Sequence changes in a minibinder against a Haladaptatus protein

The target is a halobacterial output domain-containing protein from Haladaptatus: MKESTSSMPVEPANTQSRDSYERGIGSDESVCEAVVSAVMAAENADMDDLDPLYFVVDGDALERITSSDAVSSVAFDYLGYRVEVTGDSRVVLTPET

The starting binder has 63 residues: SNYRLVEIPMPDGSILRVYAAEGIELESEGDRLHVYHRGEEVILDKKNPNYERIIRMVLRAFQ

A model of the two together, with the target as the first chain:
Amino acid sequence: MKESTSSMPVEPANTQSRDSYERGIGSDESVCEAVVSAVMAAENADMDDLDPLYFVVDGDALERITSSDAVSSVAFDYLGYRVEVTGDSRVVLTPET
Amino acid sequence: SNYRLVEIPMPDGSILRVYAAEGIELESEGDRLHVYHRGEEVILDKKNPNYERIIRMVLRAFQ
Repeated sequence: MKESTSSMPVEPANTQSRDSYERGIGSDESVCEAVVSAVMAAENADMDDLDPLYFVVDGDALERITSSDAVSSVAFDYLGYRVEVTGDSRVVLTPET
Repeated sequence: SNYRLVEIPMPDGSILRVYAAEGIELESEGDRLHVYHRGEEVILDKKNPNYERIIRMVLRAFQ
């Protein structure tokens, strides 16, 4: 069992690095749900702790664009990650520095 | 808010003429078209039969 017991202080220099994260999109899951769930996992956070995705992208547009087989990938920035949604139904998060 | 006319060479030899937001940039790379807007990127497959339809949809989404 791996435990992290540190409190959540505000770090003035933001020296704590975050790792890349990747997951598949479930067959019963929207792209928007998968993106938010990926950030929740990467941050170890609850949904209520995250700014909503609609602050940065039009969710309906994202769904329509990513559903077309003519689209190889879509990428955008969300909550300090470069988010990539690939044509093979995966979400990839890369921390931005 | 500003728009410009964009001319996109199509695989059938025609030219697609559409208005797009001024900050949109297009880059052709082999069989792919890259569409950039304010840090967002969409990569399209030029050989897909839906290529024209998806170009139009992407440009509308980047308003």

The site comprises a target strand (Ser72 to Phe76), a helix carrying Ala61, Arg64 and Ile65, and the intervening loop (Ser68 to Val71). The binder's fifth strand runs along the target strand and loop, making backbone hydrogen bonds through Glu41, Ile43 and Asp45. Its helix lays Ile54, Met57 and Val58 against the target loop and helix. Binder Gly39 and Asn48 add hydrogen bonds to target Arg82 and Asp69, respectively.

All structures and effects of sequence changes described here are computed, not measured. Each mutant is made from, and compared with, the best design so far, called the parent.

1. Leu44Ala shortens a binder strand residue that rests against target Val71. The change is predicted to impair binding severely. No reliable bound arrangement emerges, which suggests that alanine is too short to provide the nonpolar cover that leucine gives beside the paired strands.

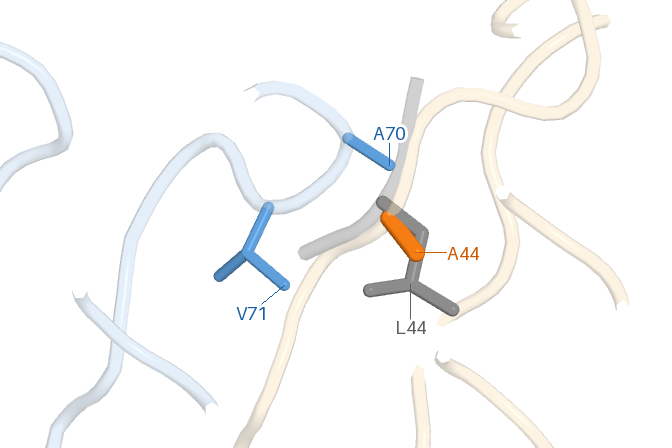
Leu44Ala beside target Ala70 and Val71, with the old side chain gray, the new one orange and target residues blue. The close-ups each come from a single predicted structure, whose polar contacts are dashed; the description keeps to bonds found in a majority of the models.

2. Ile54Lys puts a long, charged side chain on the binder helix, where isoleucine contacts target Ser68 and Ala70. The mutant ranks far worse, and its placement on the target is uncertain. Lysine probably pays a high price for shedding water so close to the target loop.

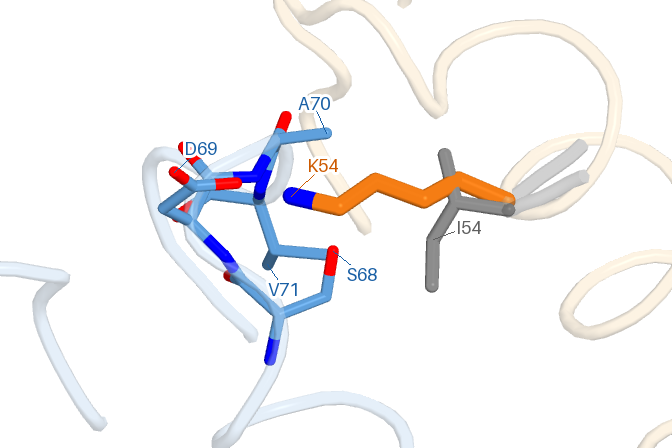
Ile54Lys, overlaid on the parent's pose, with target Ser68 to Val71.

3. Met57Trp replaces a flexible binder helix residue lying against target Arg64 and Ile65. The modelled interaction gets much weaker, with no well-defined complex. The rigid indole ring may be too bulky to fit between the two helices.

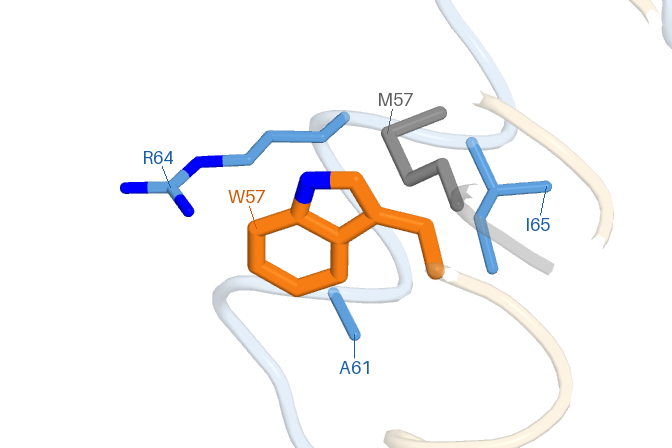
Met57Trp with target Ala61, Arg64 and Ile65.

4. Val42Leu adds one carbon to a binder strand residue nestled among target Ile65, Val71 and Val74. This is predicted to be strongly deleterious, and the binder no longer docks convincingly. The pocket may be sensitive to shape, and leucine also lacks the branching next to the backbone that suits valine to strands.

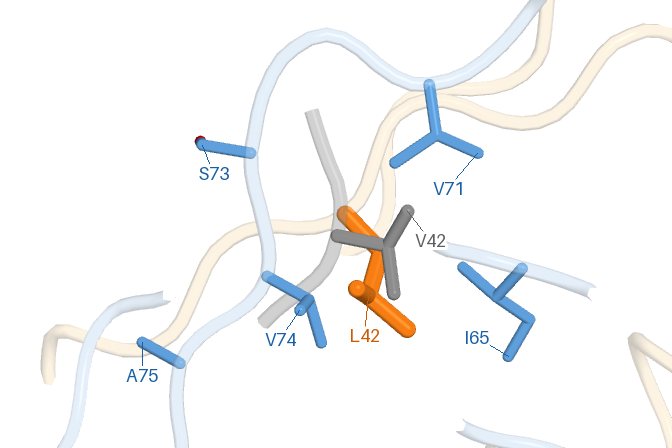
Val42Leu among target Ile65, Val71 and Val74.

5. Asp45Ile removes a charge from the binder strand, at a residue whose backbone bonds to that of target Ala70. It ranks far worse and yields no trustworthy pose. The backbone contact does not explain this, since isoleucine could make the same bond.

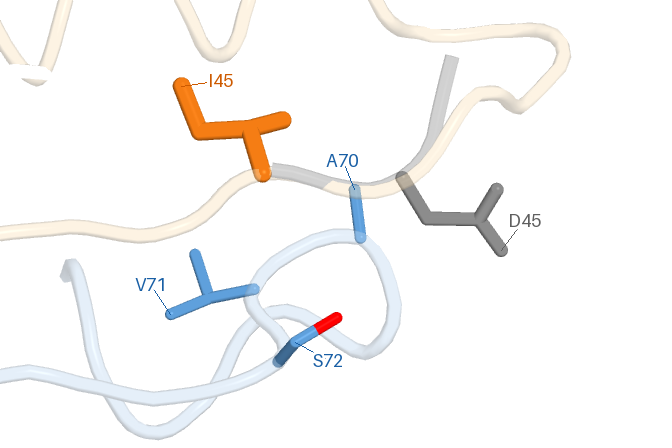
Asp45Ile, overlaid on the parent's pose, with target Ala70, Val71 and Ser72.

6. Asn50Arg alters a binder loop residue that only grazes target Asp69. Predicted binding is greatly impaired, and the complex is poorly defined. Although arginine could in principle pair with aspartate, it may be too large for this position.

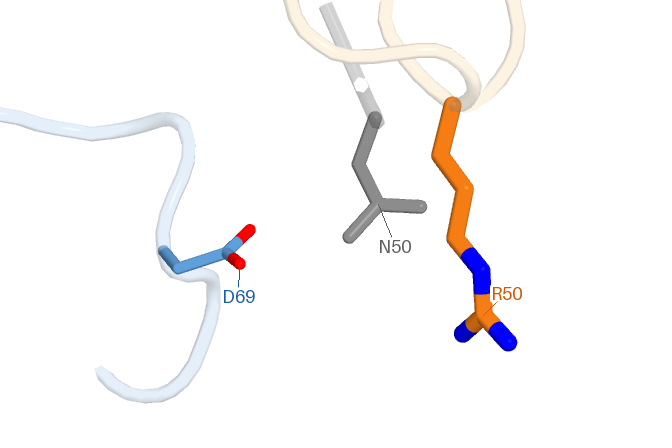
Asn50Arg near target Asp69.

7. Glu41Val places a small, branched side chain on the binder strand, where glutamate pairs through its backbone with target Ala75. The mutant ranks worse and cannot be placed with confidence. Valine usually suits strands, so the loss of polarity or charge is the likelier cause.

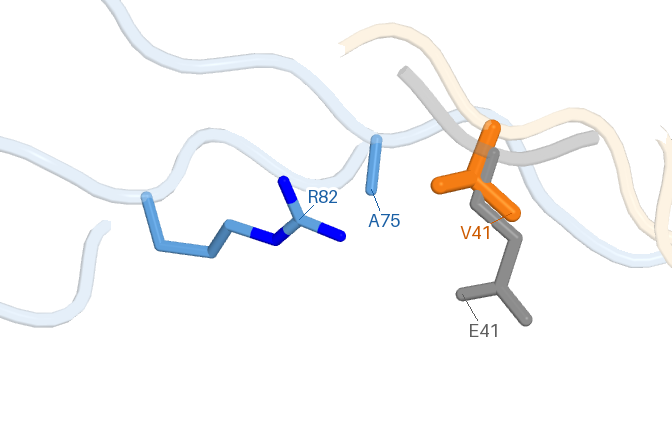
Glu41Val with target Ala75 and Arg82.

8. Glu41Ile puts a larger branched side chain at the same position opposite target Ala75. The modelled interaction becomes far weaker, again without a dependable pose. The binder's glutamate may benefit from the positive charge of nearby target Arg82, although the parent shows no salt bridge between them.

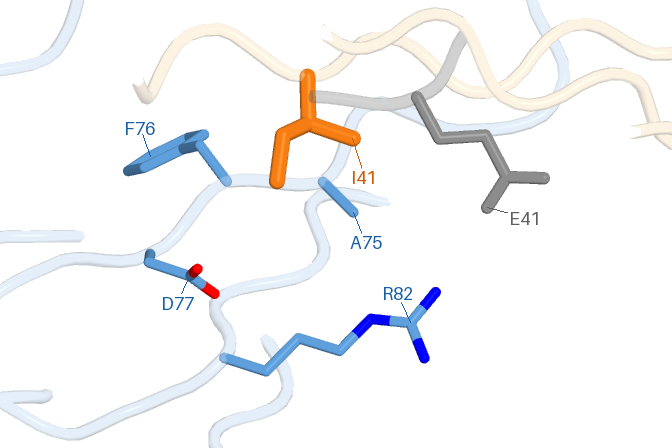
Glu41Ile with target Ala75, Phe76, Asp77 and Arg82.

9. Asn50Tyr brings an aromatic ring to the binder loop, where asparagine lightly touches target Asp69. The change is predicted to be highly deleterious, leaving the binding mode unresolved. Tyrosine and arginine differ in charge but are both large, so bulk is a plausible shared problem.

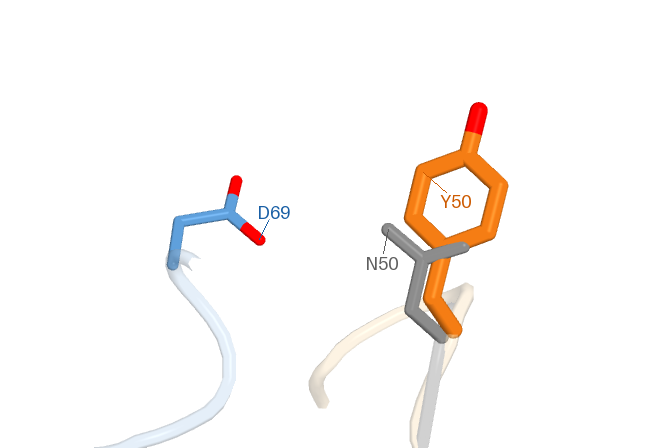
Asn50Tyr, overlaid on the parent's pose, near target Asp69.

10. Ile43Thr changes a binder strand residue that makes backbone hydrogen bonds with target Ser72 and Ser73 and leans on Ser72. It is predicted to improve binding, and this mutant becomes the parent. Threonine keeps those contacts, while binder Leu44 loses its contact with target Val71. Threonine retains a branched, strand-friendly shape, and its hydroxyl probably suits the polar serines better than a pure hydrocarbon does.

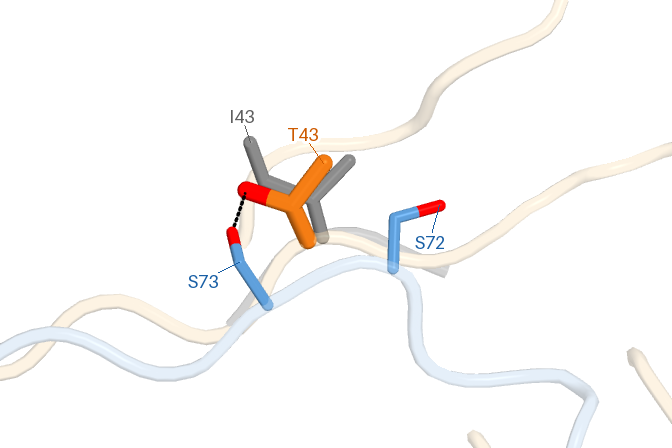
Ile43Thr beside target Ser72 and Ser73.

11. Tyr51Asn removes a ring from the binder helix that has only marginal contact with target Ala70. The mutant ranks far below the new parent and finds no clear position on the target. So slight a contact hardly explains the result; tyrosine may instead support the binder's own fold.

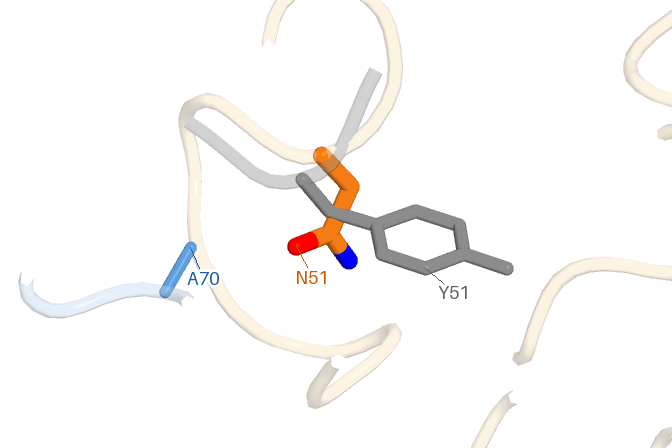
Tyr51Asn, overlaid on the parent's pose, near target Ala70.

12. Ile54Asn sets a neutral amide where the binder's isoleucine meets target Ser68 and Ala70. The modelled interaction weakens sharply, and no credible complex forms. Together with lysine, this suggests that polar groups are poorly accommodated here, and asparagine is also a weak helix former.

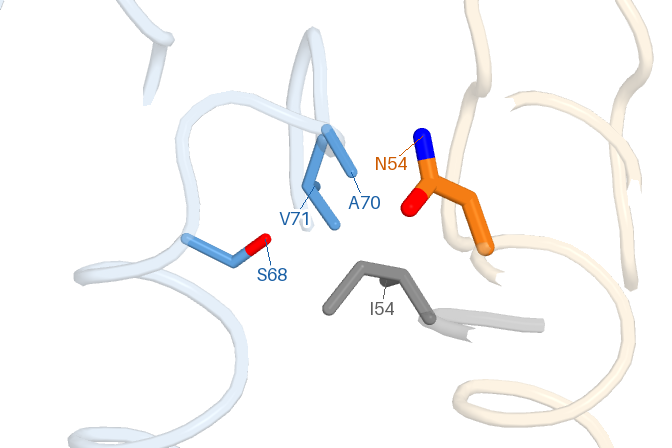
Ile54Asn with target Ser68, Ala70 and Val71.

13. Ala61Glu lengthens a binder helix residue that scarcely reaches the target's own Ala61 and Ile65. The change is predicted to be beneficial and joins Ile43Thr in the parent. Glutamate lies against both target residues and forms a salt bridge with target Arg64, which loses its contact with binder Met57. Added reach and complementary charge probably both contribute.

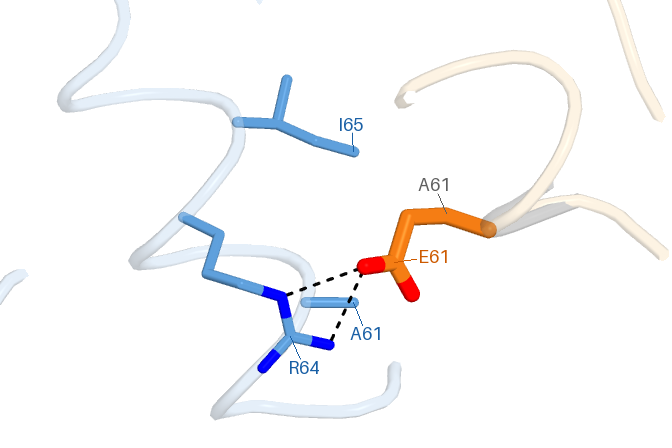
Binder Ala61Glu with target Ala61, Arg64 and Ile65.

14. Glu41Phe swaps the binder glutamate paired with target Ala75 for an aromatic residue. It ranks far worse, with no reliable docking geometry. All three hydrophobic replacements tried here are unfavorable, consistent with a preference for a polar or acidic side chain.

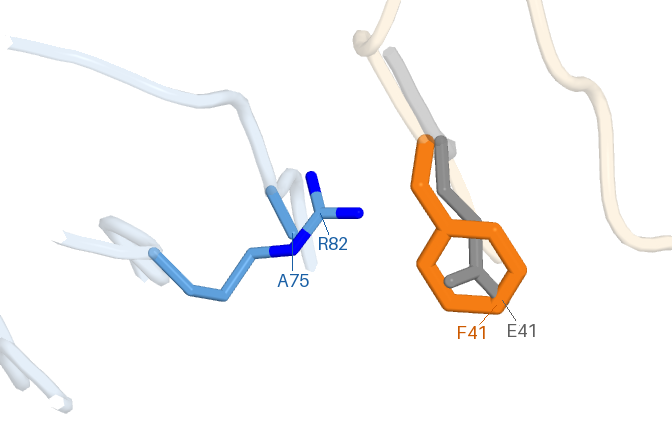
Glu41Phe with target Ala75 and Arg82.

15. Met57Gln substitutes a polar side chain of similar length for the binder methionine, which now rests on target Ile65. The change is predicted to be neutral, and the parent keeps methionine. Glutamine only brushes target Arg64 and Ile65, while binder Leu44 regains contact with target Val71. Compared with tryptophan, this suggests that a slim, flexible shape matters more here than hydrophobicity.

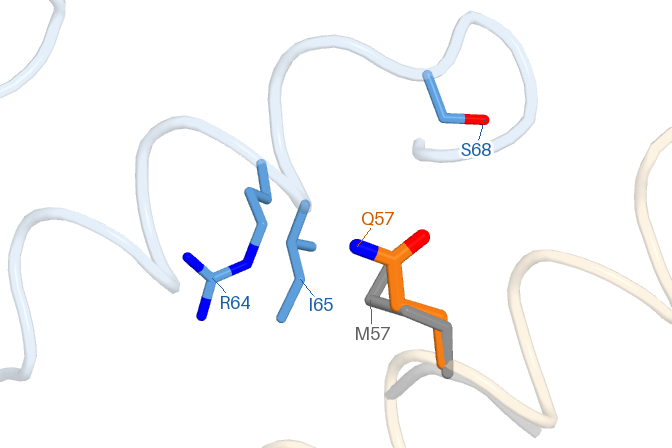
Met57Gln with target Arg64, Ile65 and Ser68.

16. Glu61Lys reverses the charge of the binder residue that pairs with target Arg64 and contacts target Ala61 and Ile65. It is predicted to impair binding greatly. Of those partners lysine keeps only Ala61, although binder Leu44 again meets target Val71. Exchanging a salt bridge for likely repulsion from the arginine would account for the drop.

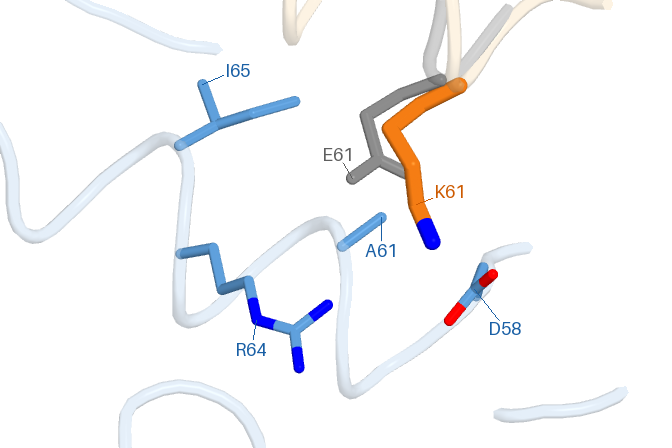
Glu61Lys with target Asp58, Ala61, Arg64 and Ile65.

17. Ile54Ala trims the binder side chain facing target Ser68 and Ala70 to a methyl group. The mutant ranks far better, and the change is kept. Alanine only skims those two residues; binder Leu44 returns to target Val71, and binder Val58 loses contact with target Ile65. A small, nonpolar, helix-favoring residue may let the binder settle against the loop without the polar burden of lysine or asparagine.

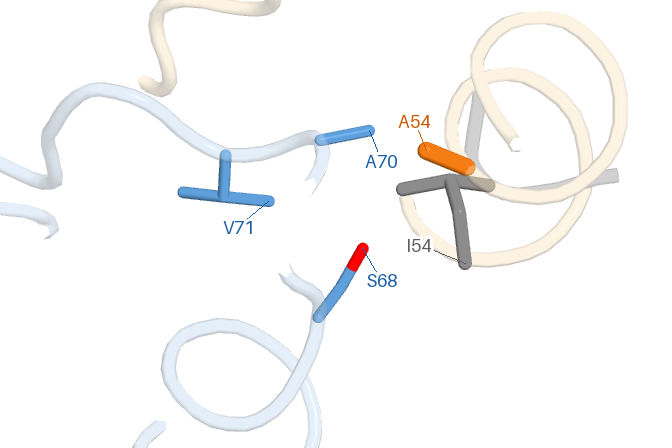
Ile54Ala with target Ser68, Ala70 and Val71.

The best design is Ile43Thr+Ile54Ala+Ala61Glu, which ranks far better than the start and has a confidently predicted interface: SNYRLVEIPMPDGSILRVYAAEGIELESEGDRLHVYHRGEEVTLDKKNPNYERAIRMVLREFQ

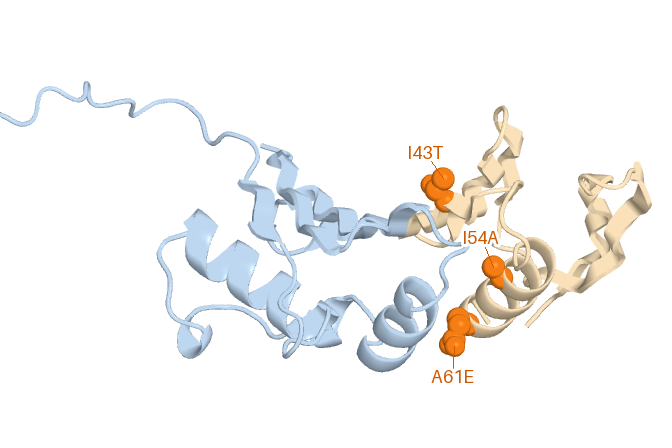
The final complex, with the target pale blue, the binder pale orange and side chains that differ from the start as orange spheres.

The predictions favor a binder whose strand, from position 41 to 45, pairs with the target backbone between Ala70 and Ala75. On that strand they favor Val42 in the pocket of target Ile65, Val71 and Val74, polar Thr43 beside the target serines, and Leu44 over target Val71. Acidic residues at binder positions 41 and 45 rank above every hydrophobic replacement tried. In the following binder loop, compact Asn48 and Asn50 both hydrogen-bond to target Asp69 in the final model.

On the binder helix, the predictions favor keeping Tyr51, with a small nonpolar residue at 54, a slim, flexible one at 57, and glutamate at 61 to meet target Arg64. They argue against extra bulk at binder positions 42, 50 and 57, shortening Leu44 to alanine, polar side chains at 54, and positive charge at 61.